# Mutating a minibinder against a bacterial integrase core domain protein

Target, a bacterial integrase core domain protein: MPGRVDIDERPEIVELKERFGDLEIDTIIGKNHKGAILTINDRATSRVWIRKLSGKEAIPVAKIAVWALRKVKNLIHTITADNGKEFAKHEEIAQKLEIKFYFCKPYHSWERGANENTNGLIRQYIPKGKDFSEVTNKQIKWIENKLNNRPRKRLGYLTPNEKFKQIINQNSVAFAS

Starting minibinder: DEDEKLFKEAVEAAGKLKREYIKKGLSKEEVRDKLLNFARAVLDDADDNTDEYLKMFEKAISQ

Predicted starting complex, target first:
Amino acid sequence: MPGRVDIDERPEIVELKERFGDLEIDTIIGKNHKGAILTINDRATSRVWIRKLSGKEAIPVAKIAVWALRKVKNLIHTITADNGKEFAKHEEIAQKLEIKFYFCKPYHSWERGANENTNGLIRQYIPKGKDFSEVTNKQIKWIENKLNNRPRKRLGYLTPNEKFKQIINQNSVAFAS
Amino acid sequence: DEDEKLFKEAVEAAGKLKREYIKKGLSKEEVRDKLLNFARAVLDDADDNTDEYLKMFEKAISQ
């Protein structure tokens, strides 16, 4: 994959999960490749973006990711993905969002951690017996809102939205001092 | 305008996707449905202009 940068080059600050804007991107594939869900998760806040996809296609993934993150462009720093071919347009994503894009080594996708937990939580909101391909855009938006307003044990039971506001407010105070 | 530029690029990408879907043998209706799903995923929020953008996108892909 052209321009691939290995996760070994990712700054250690990303591992701390303290600043907003170090994101993990992944896809959840529907049965028989009939649709997919794009997931983007912030490592510090667990804030999530989820989008319905028709499949694992690089062009839609890039355009949807850039649009989804446009409102936080000035706050994000990195995106990390596994080695999926749906991320072949990673250089476009990195350029448009002005961030660094990293790839996990084989067998290391579990080390991202945040996407694994998010996928499990998304499944809790999908009606039993339904495949990911059967989830509507309205349901995707509803699930995204639920996840971002769900108290998380890791965050001291703050929601991702509350944790995001906390970090932004702390940065404003630190700047003023 | 950054949003307008991103929207125009998404419309251009939809044209490329349309040709790819036709090559895969998808029907006219299947192509339209996939492109509309792509448009909705791009325009995903409660932007004041979402319905207007969707109409513009739909017009562009129906050529």

All structures and binding outcomes here were computed, not measured.

## Step 1: K34E + A41P

K34E + A41P — predicted call: far worse than the starting design, which remained the baseline. In binder helix 2, Lys34 had lain against target Ser54 and formed a salt bridge with Glu57, while Ala41 touched target Ile64. The variant could not be placed reliably. Glutamate probably repelled Glu57, and proline may have distorted the helix.

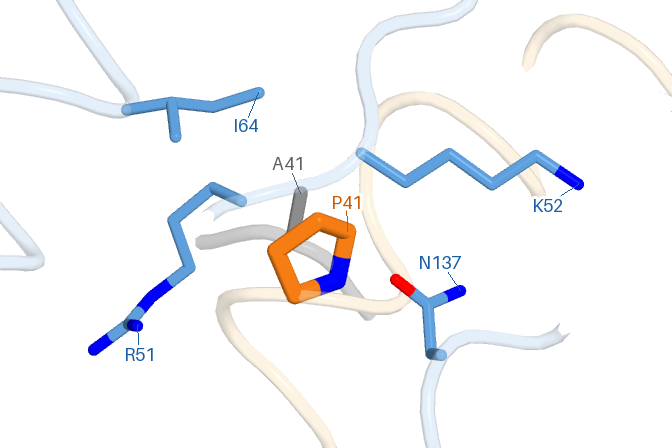
A41P near target Arg51, Lys52, Ile64 and Asn137, with the old side chain gray, the new one orange and target residues blue. The close-ups each come from a single predicted structure, whose polar contacts are dashed; the description keeps to bonds found in a majority of the models.

## Step 2: F7L + Y21R

The verdict on F7L + Y21R was strongly destabilizing for predicted binding. In binder helix 1, Phe7 had rested on target Trp67, and Tyr21 had leaned on and hydrogen-bonded to target Glu57. No convincing complex emerged. Losing either ring could have cost packing, even though arginine could in principle pair with Glu57.

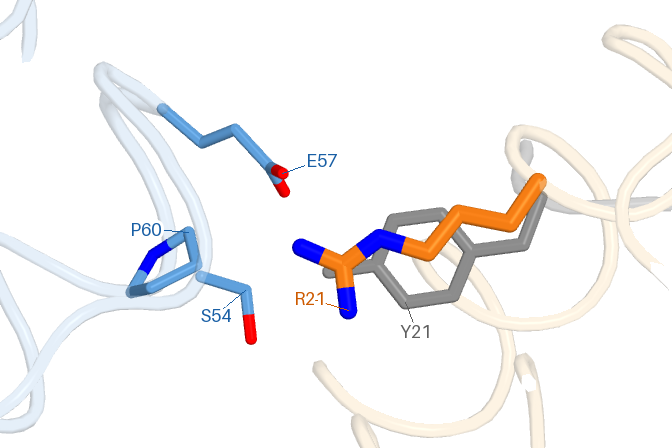
Y21R laid onto the baseline pose, near target Ser54, Glu57 and Pro60.

## Step 3: K34V + R40A

Variant K34V + R40A showed a large loss in computed affinity. Its position on the target was uncertain. Valine could not replace binder Lys34's salt bridge to target Glu57, and alanine was probably too short to reach target Asn137 as Arg40 had.

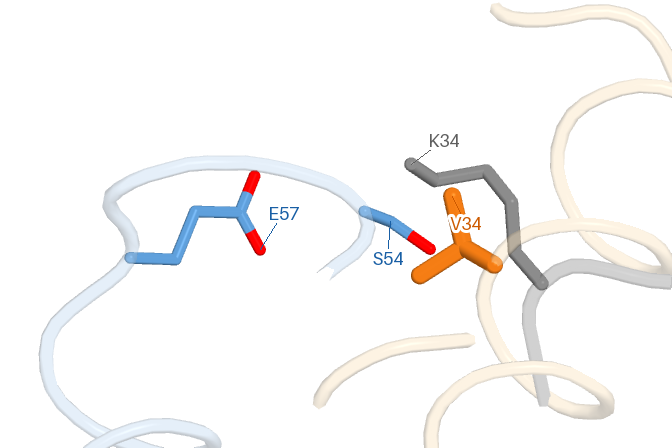
K34V beside target Ser54 and Glu57.

## Step 4: F38W + R40S

With F38W + R40S, modelled binding weakened sharply. Binder Phe38 had nestled among target Pro60, Lys63 and Ile64, where tryptophan may have been too bulky. However, Arg40, which had touched target Asn137, was also replaced, and there was no dependable structure to inspect.

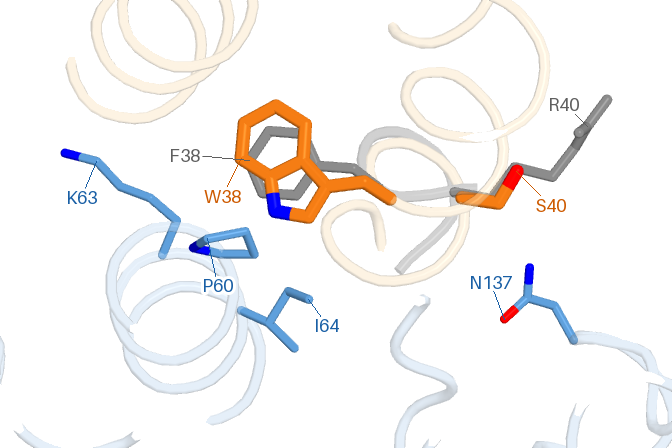
F38W and R40S with target Pro60, Lys63, Ile64 and Asn137.

## Step 5: L6R + V42Q

Predicted binding after L6R + V42Q deteriorated severely. Binder Leu6 had packed against target Val66, Trp67 and Arg70, while Val42 met that tryptophan through packing and a backbone hydrogen bond. The variant found no clear placement. Polar side chains likely suited this greasy patch poorly, especially a positive one beside Arg70.

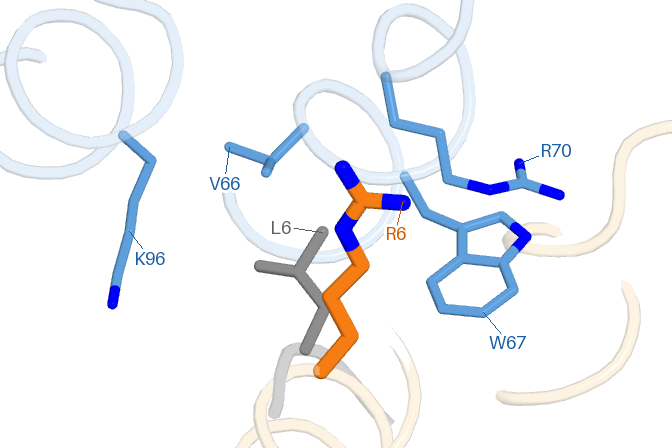
L6R laid onto the baseline pose, near target Val66, Trp67, Arg70 and Lys96.

## Step 6: E2D + R40Q

E2D + R40Q — predicted call: about the same, so the baseline stood. Binder Glu2 had only grazed target Lys73, and Asp2 made no lasting contact. Gln40 preserved the packing against target Asn137 and added a hydrogen bond. Arg40 thus seemed replaceable, shifting suspicion in steps 3 and 4 toward the mutations at positions 34 and 38.

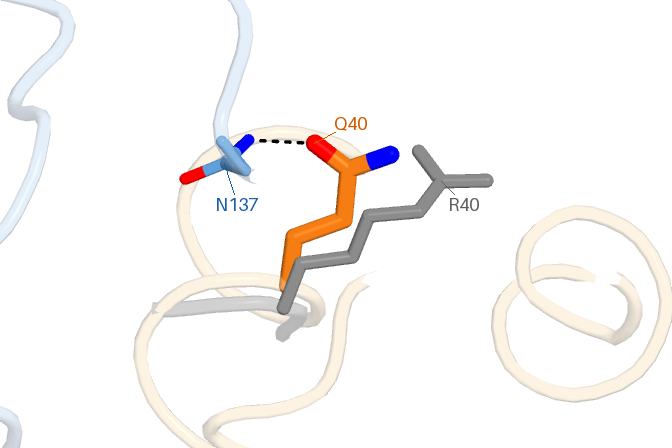
R40Q beside target Asn137.

## Step 7: E2W + Y21R

E2W + Y21R was judged strongly destabilizing for modelled binding. No trustworthy arrangement was found. Binder Glu2 had been peripheral, and Y21R had now appeared in two heavy losses, suggesting that Tyr21's fit against target Glu57 mattered. Y21R was not tested alone, however.

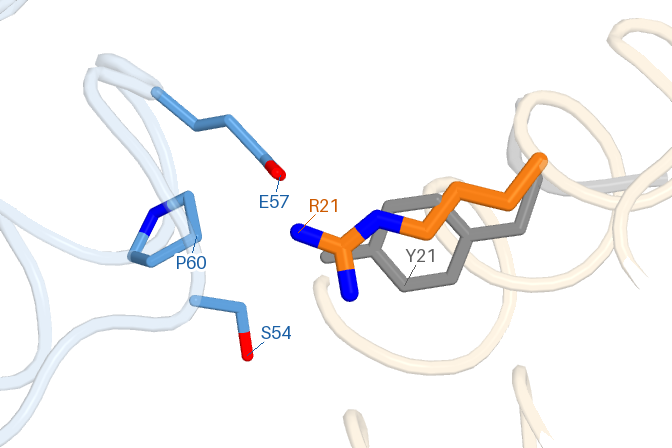
Y21R superimposed on the baseline pose, with target Ser54, Glu57 and Pro60.

## Step 8: A10M + N37V

Variant A10M + N37V gave a large gain in predicted affinity and became the baseline. Binder Ala10 had lacked a stable contact, whereas Met10 reached target Lys63 and Trp67. Asn37 had merely brushed target Ser54 and Asn137, whereas Val37 settled against Lys52, Leu53 and Ser54. Binder Asp45 also gained a backbone hydrogen bond to target Arg70. Both nonpolar side chains plausibly filled underused space, though their shares of the gain were unknown.

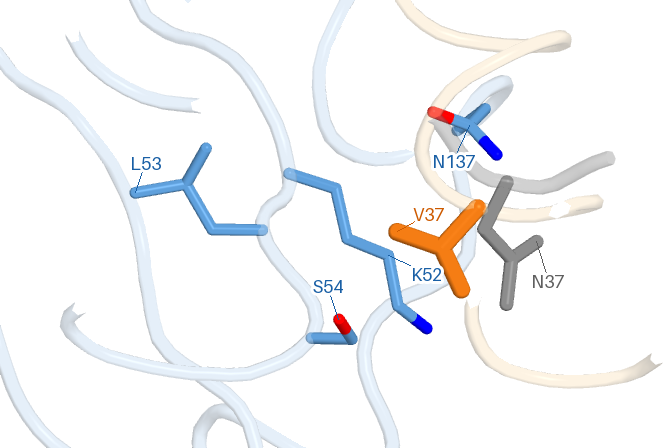
N37V with target Lys52, Leu53, Ser54 and Asn137.

## Step 9: K34E + R40Y

With K34E + R40Y, computed binding weakened greatly. Binder Glu34 still hydrogen-bonded to target Ser54, but the salt bridge to Glu57 gave way to neighboring negative charges. Tyr40 lay against target Lys52 and Asn137, where Arg40 had been only skimming Asn137, and binder Lys16 lost its contact with target Ile59. Repulsion probably outweighed the added packing, consistent with the earlier losses whenever Lys34 was replaced.

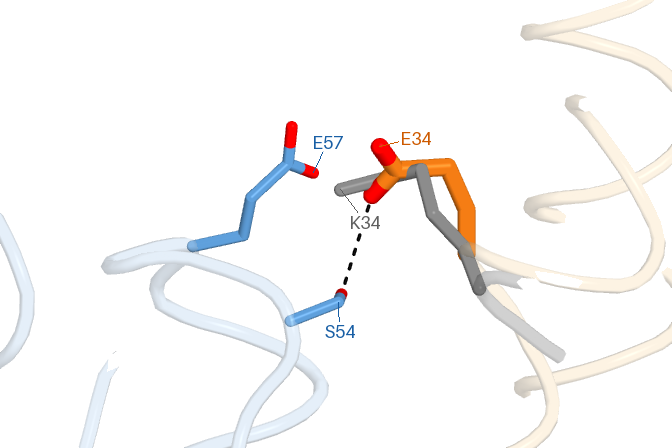
K34E beside target Ser54 and Glu57.

## Step 10: L6F + A46V

Predicted binding after L6F + A46V remained comparable, and neither mutation was kept. Binder Phe6 covered target Val66, Trp67 and Arg70 as leucine had. In the binder's loop, Val46 packed against target Trp67, which alanine had scarcely reached. Binder Lys16 and Ala41 lost their contacts with target Ile59 and Ile64, respectively, perhaps offsetting that addition.

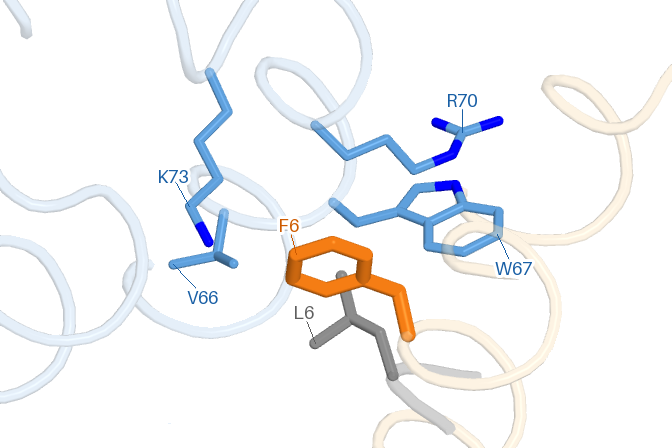
L6F with target Val66, Trp67, Arg70 and Lys73.

## Step 11: L6V + F38H

L6V + F38H — predicted call: far worse. The complex could not be modelled with confidence. Valine shortened the binder side chain facing target Val66 and Trp67, while histidine put a smaller, more polar ring where Phe38 had met target Pro60 and Ile64. Either could have eroded hydrophobic packing.

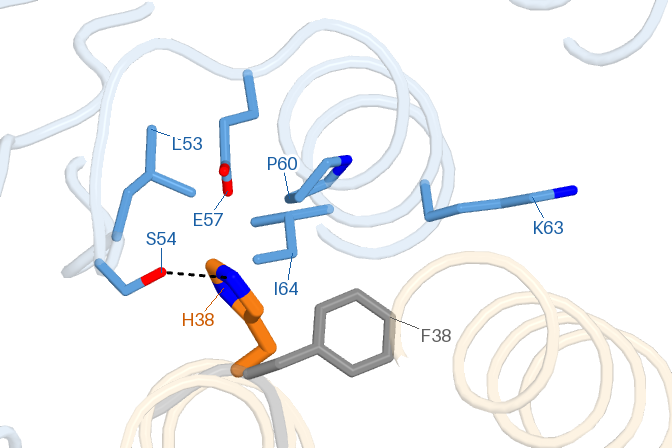
F38H among target Leu53, Ser54, Glu57, Pro60, Lys63 and Ile64.

## Step 12: D3E + R40Q

The verdict on D3E + R40Q was stabilizing for predicted binding, and both mutations entered the baseline. Binder Glu3 retained aspartate's salt bridge to target Arg70 and added packing against Trp67 and Arg70, presumably through its longer reach. Gln40 engaged target Asn137 more fully than arginine had. As in step 10, binder Lys16 and Ala41 lost their packing. R40Q's presence in the neutral step 6 hinted that Glu3 helped, but the background differed.

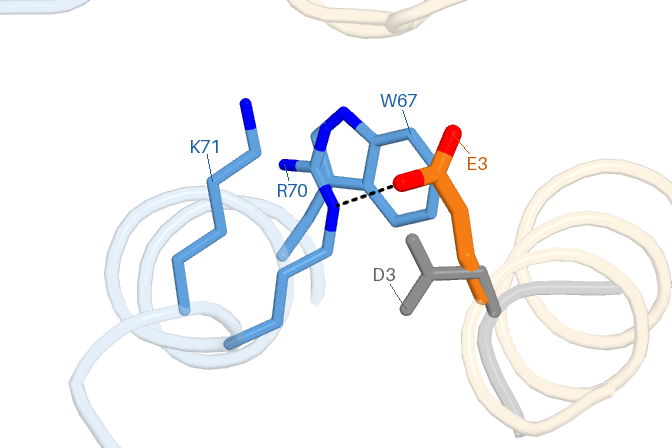
D3E near target Trp67, Arg70 and Lys71.

## Step 13: E3S + D47K

Variant E3S + D47K suffered a large loss in modelled affinity. Binder Glu3 and Asp47 had formed salt bridges with target Arg70 and Lys71, respectively, and neither replacement held a contact. Helix 1 also lost the links from Leu6, Phe7 and Glu9 to target Val66, Trp67 and Lys96, although binder Ala41 regained target Ile64. Removing acids from beside this basic patch apparently shifted the binder.

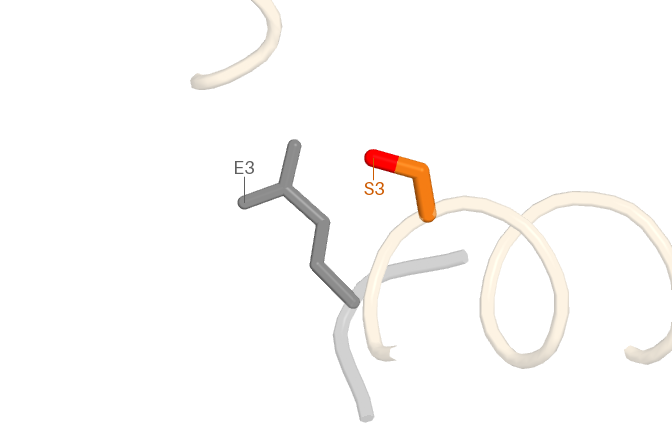
E3S with the baseline binder laid onto the new pose, and no target residue close enough to draw.

## Step 14: D45P + A46V

With D45P + A46V, predicted binding weakened. Binder Asp45 had formed salt bridges with target Arg51 and Arg70, made a backbone hydrogen bond to Arg70 and touched Trp67. Pro45 and Val46 instead met target Lys141. Binder Ala41 and Val42 gained packing around target Ile64, but Met10 lost its packing and Lys34 its salt bridge. Since A46V had seemed tolerated in step 10, the uncharged, helix-breaking proline was the likelier cause.

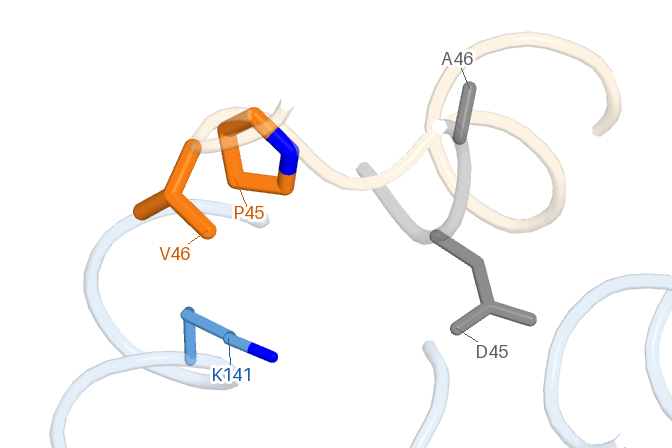
D45P and A46V near target Lys141, with the baseline binder laid onto the new pose.

## Step 15: E3D + E58Q

Computed binding after E3D + E58Q remained comparable, leaving the baseline unchanged. Binder Asp3 kept the salt bridge to target Arg70 but gave up glutamate's packing. Position 58, in helix 3, had no regular target partner before or after. Binder Lys16 returned to target Ile59 while approaching the like-charged Lys89. The result cast doubt on crediting step 12 to Glu3 alone: charge seemed to matter more than length.

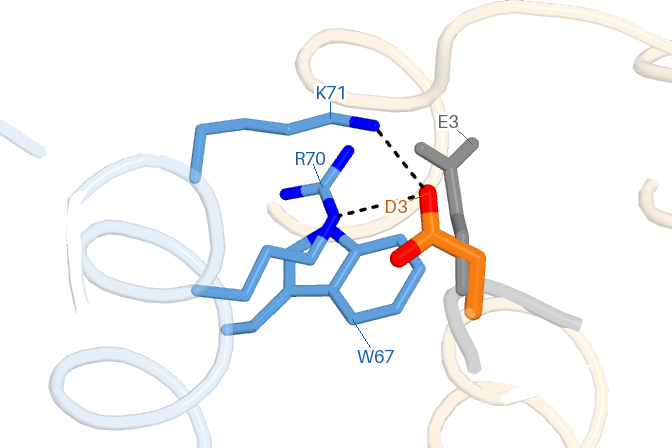
E3D near target Trp67, Arg70 and Lys71.

## Step 16: A46M + Y53R

A46M + Y53R — predicted call: better, making this the baseline. Binder Met46 rested on target Trp67, which alanine had only grazed, and Met10 gained contact with target Ile64. Neither tyrosine nor arginine at binder position 53 steadily engaged the target. Methionine's flexible reach may have helped, but valine had also touched Trp67 without a net gain, and an indirect effect of Y53R remained possible.

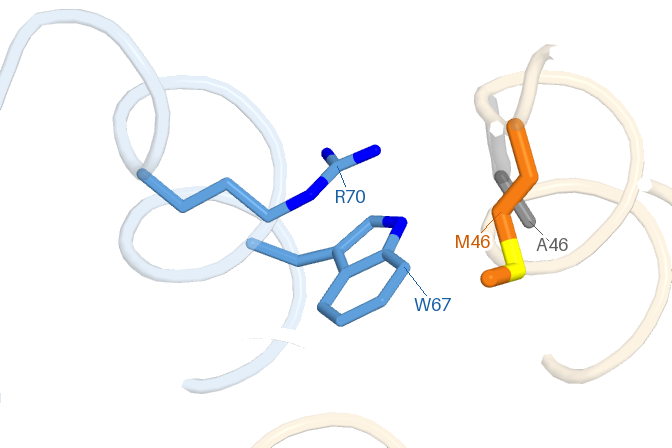
A46M beside target Trp67 and Arg70.

## Step 17: Y21K + D47Q

Y21K + D47Q was judged strongly destabilizing for predicted binding and was dropped. Binder Lys21 traded tyrosine's packing and hydrogen bond for a salt bridge with target Glu57, while binder Lys34 lost its own bridge to Glu57 and its hydrogen bond to Ser54. Gln47 gave up the bridge to target Lys71. The binder lysines may have competed for one acid, though losing Asp47 could also explain the decline.

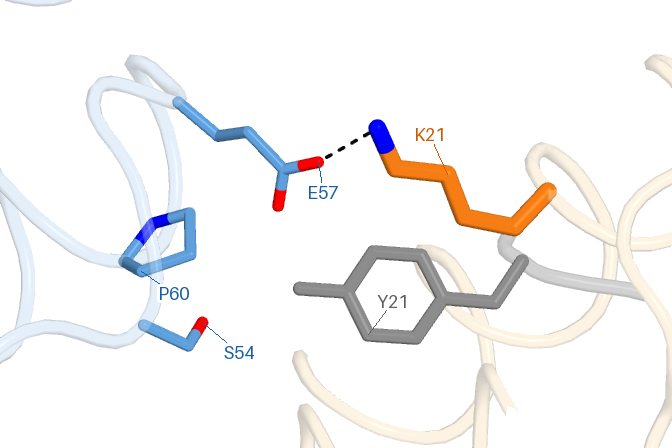
Y21K with target Ser54, Glu57 and Pro60.

## Final design

The best design came from step 16 and carried D3E + A10M + N37V + R40Q + A46M + Y53R. It was predicted to bind far better than the start, with a confidently modelled interface.

Final sequence: DEEEKLFKEMVEAAGKLKREYIKKGLSKEEVRDKLLVFAQAVLDDMDDNTDERLKMFEKAISQ

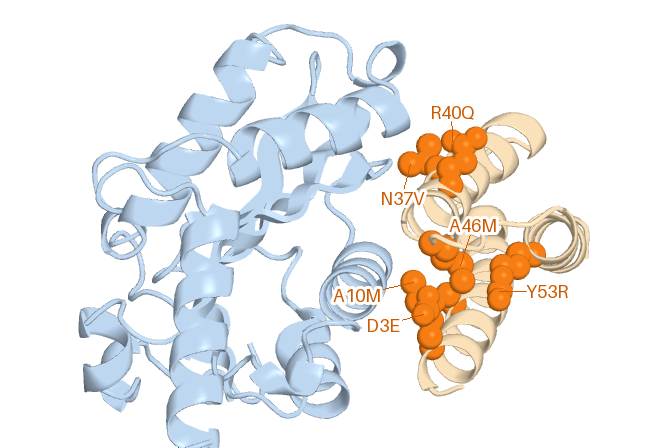
The final complex, with the target pale blue, the binder pale orange and side chains that differ from the start as orange spheres.

## What the predictions favored

The predictions favored nonpolar coverage of the target helix bearing Pro60, Lys63, Ile64 and Trp67. The binder supplied it through Leu6 (or phenylalanine), Phe7, Met10, Leu17, Phe38, Val42 and Met46, while Val37 covered target Lys52 to Ser54. Every improvement added packing where contact had been thin.

They also favored matching charges around that core: aspartate or glutamate at binder position 3 for target Arg70, Asp45 for target Arg51 and Arg70, and Asp47 for target Lys71. Target Glu57 was best served by binder Lys34 together with Tyr21.

Mutations came in pairs, so individual preferences remained inferences. On that evidence, the changes to avoid were replacing binder Tyr21, Lys34 or Phe38, removing the acids facing the basic patch, putting smaller or polar side chains in place of the hydrophobic ones around target Trp67, and introducing proline into binder helix 2.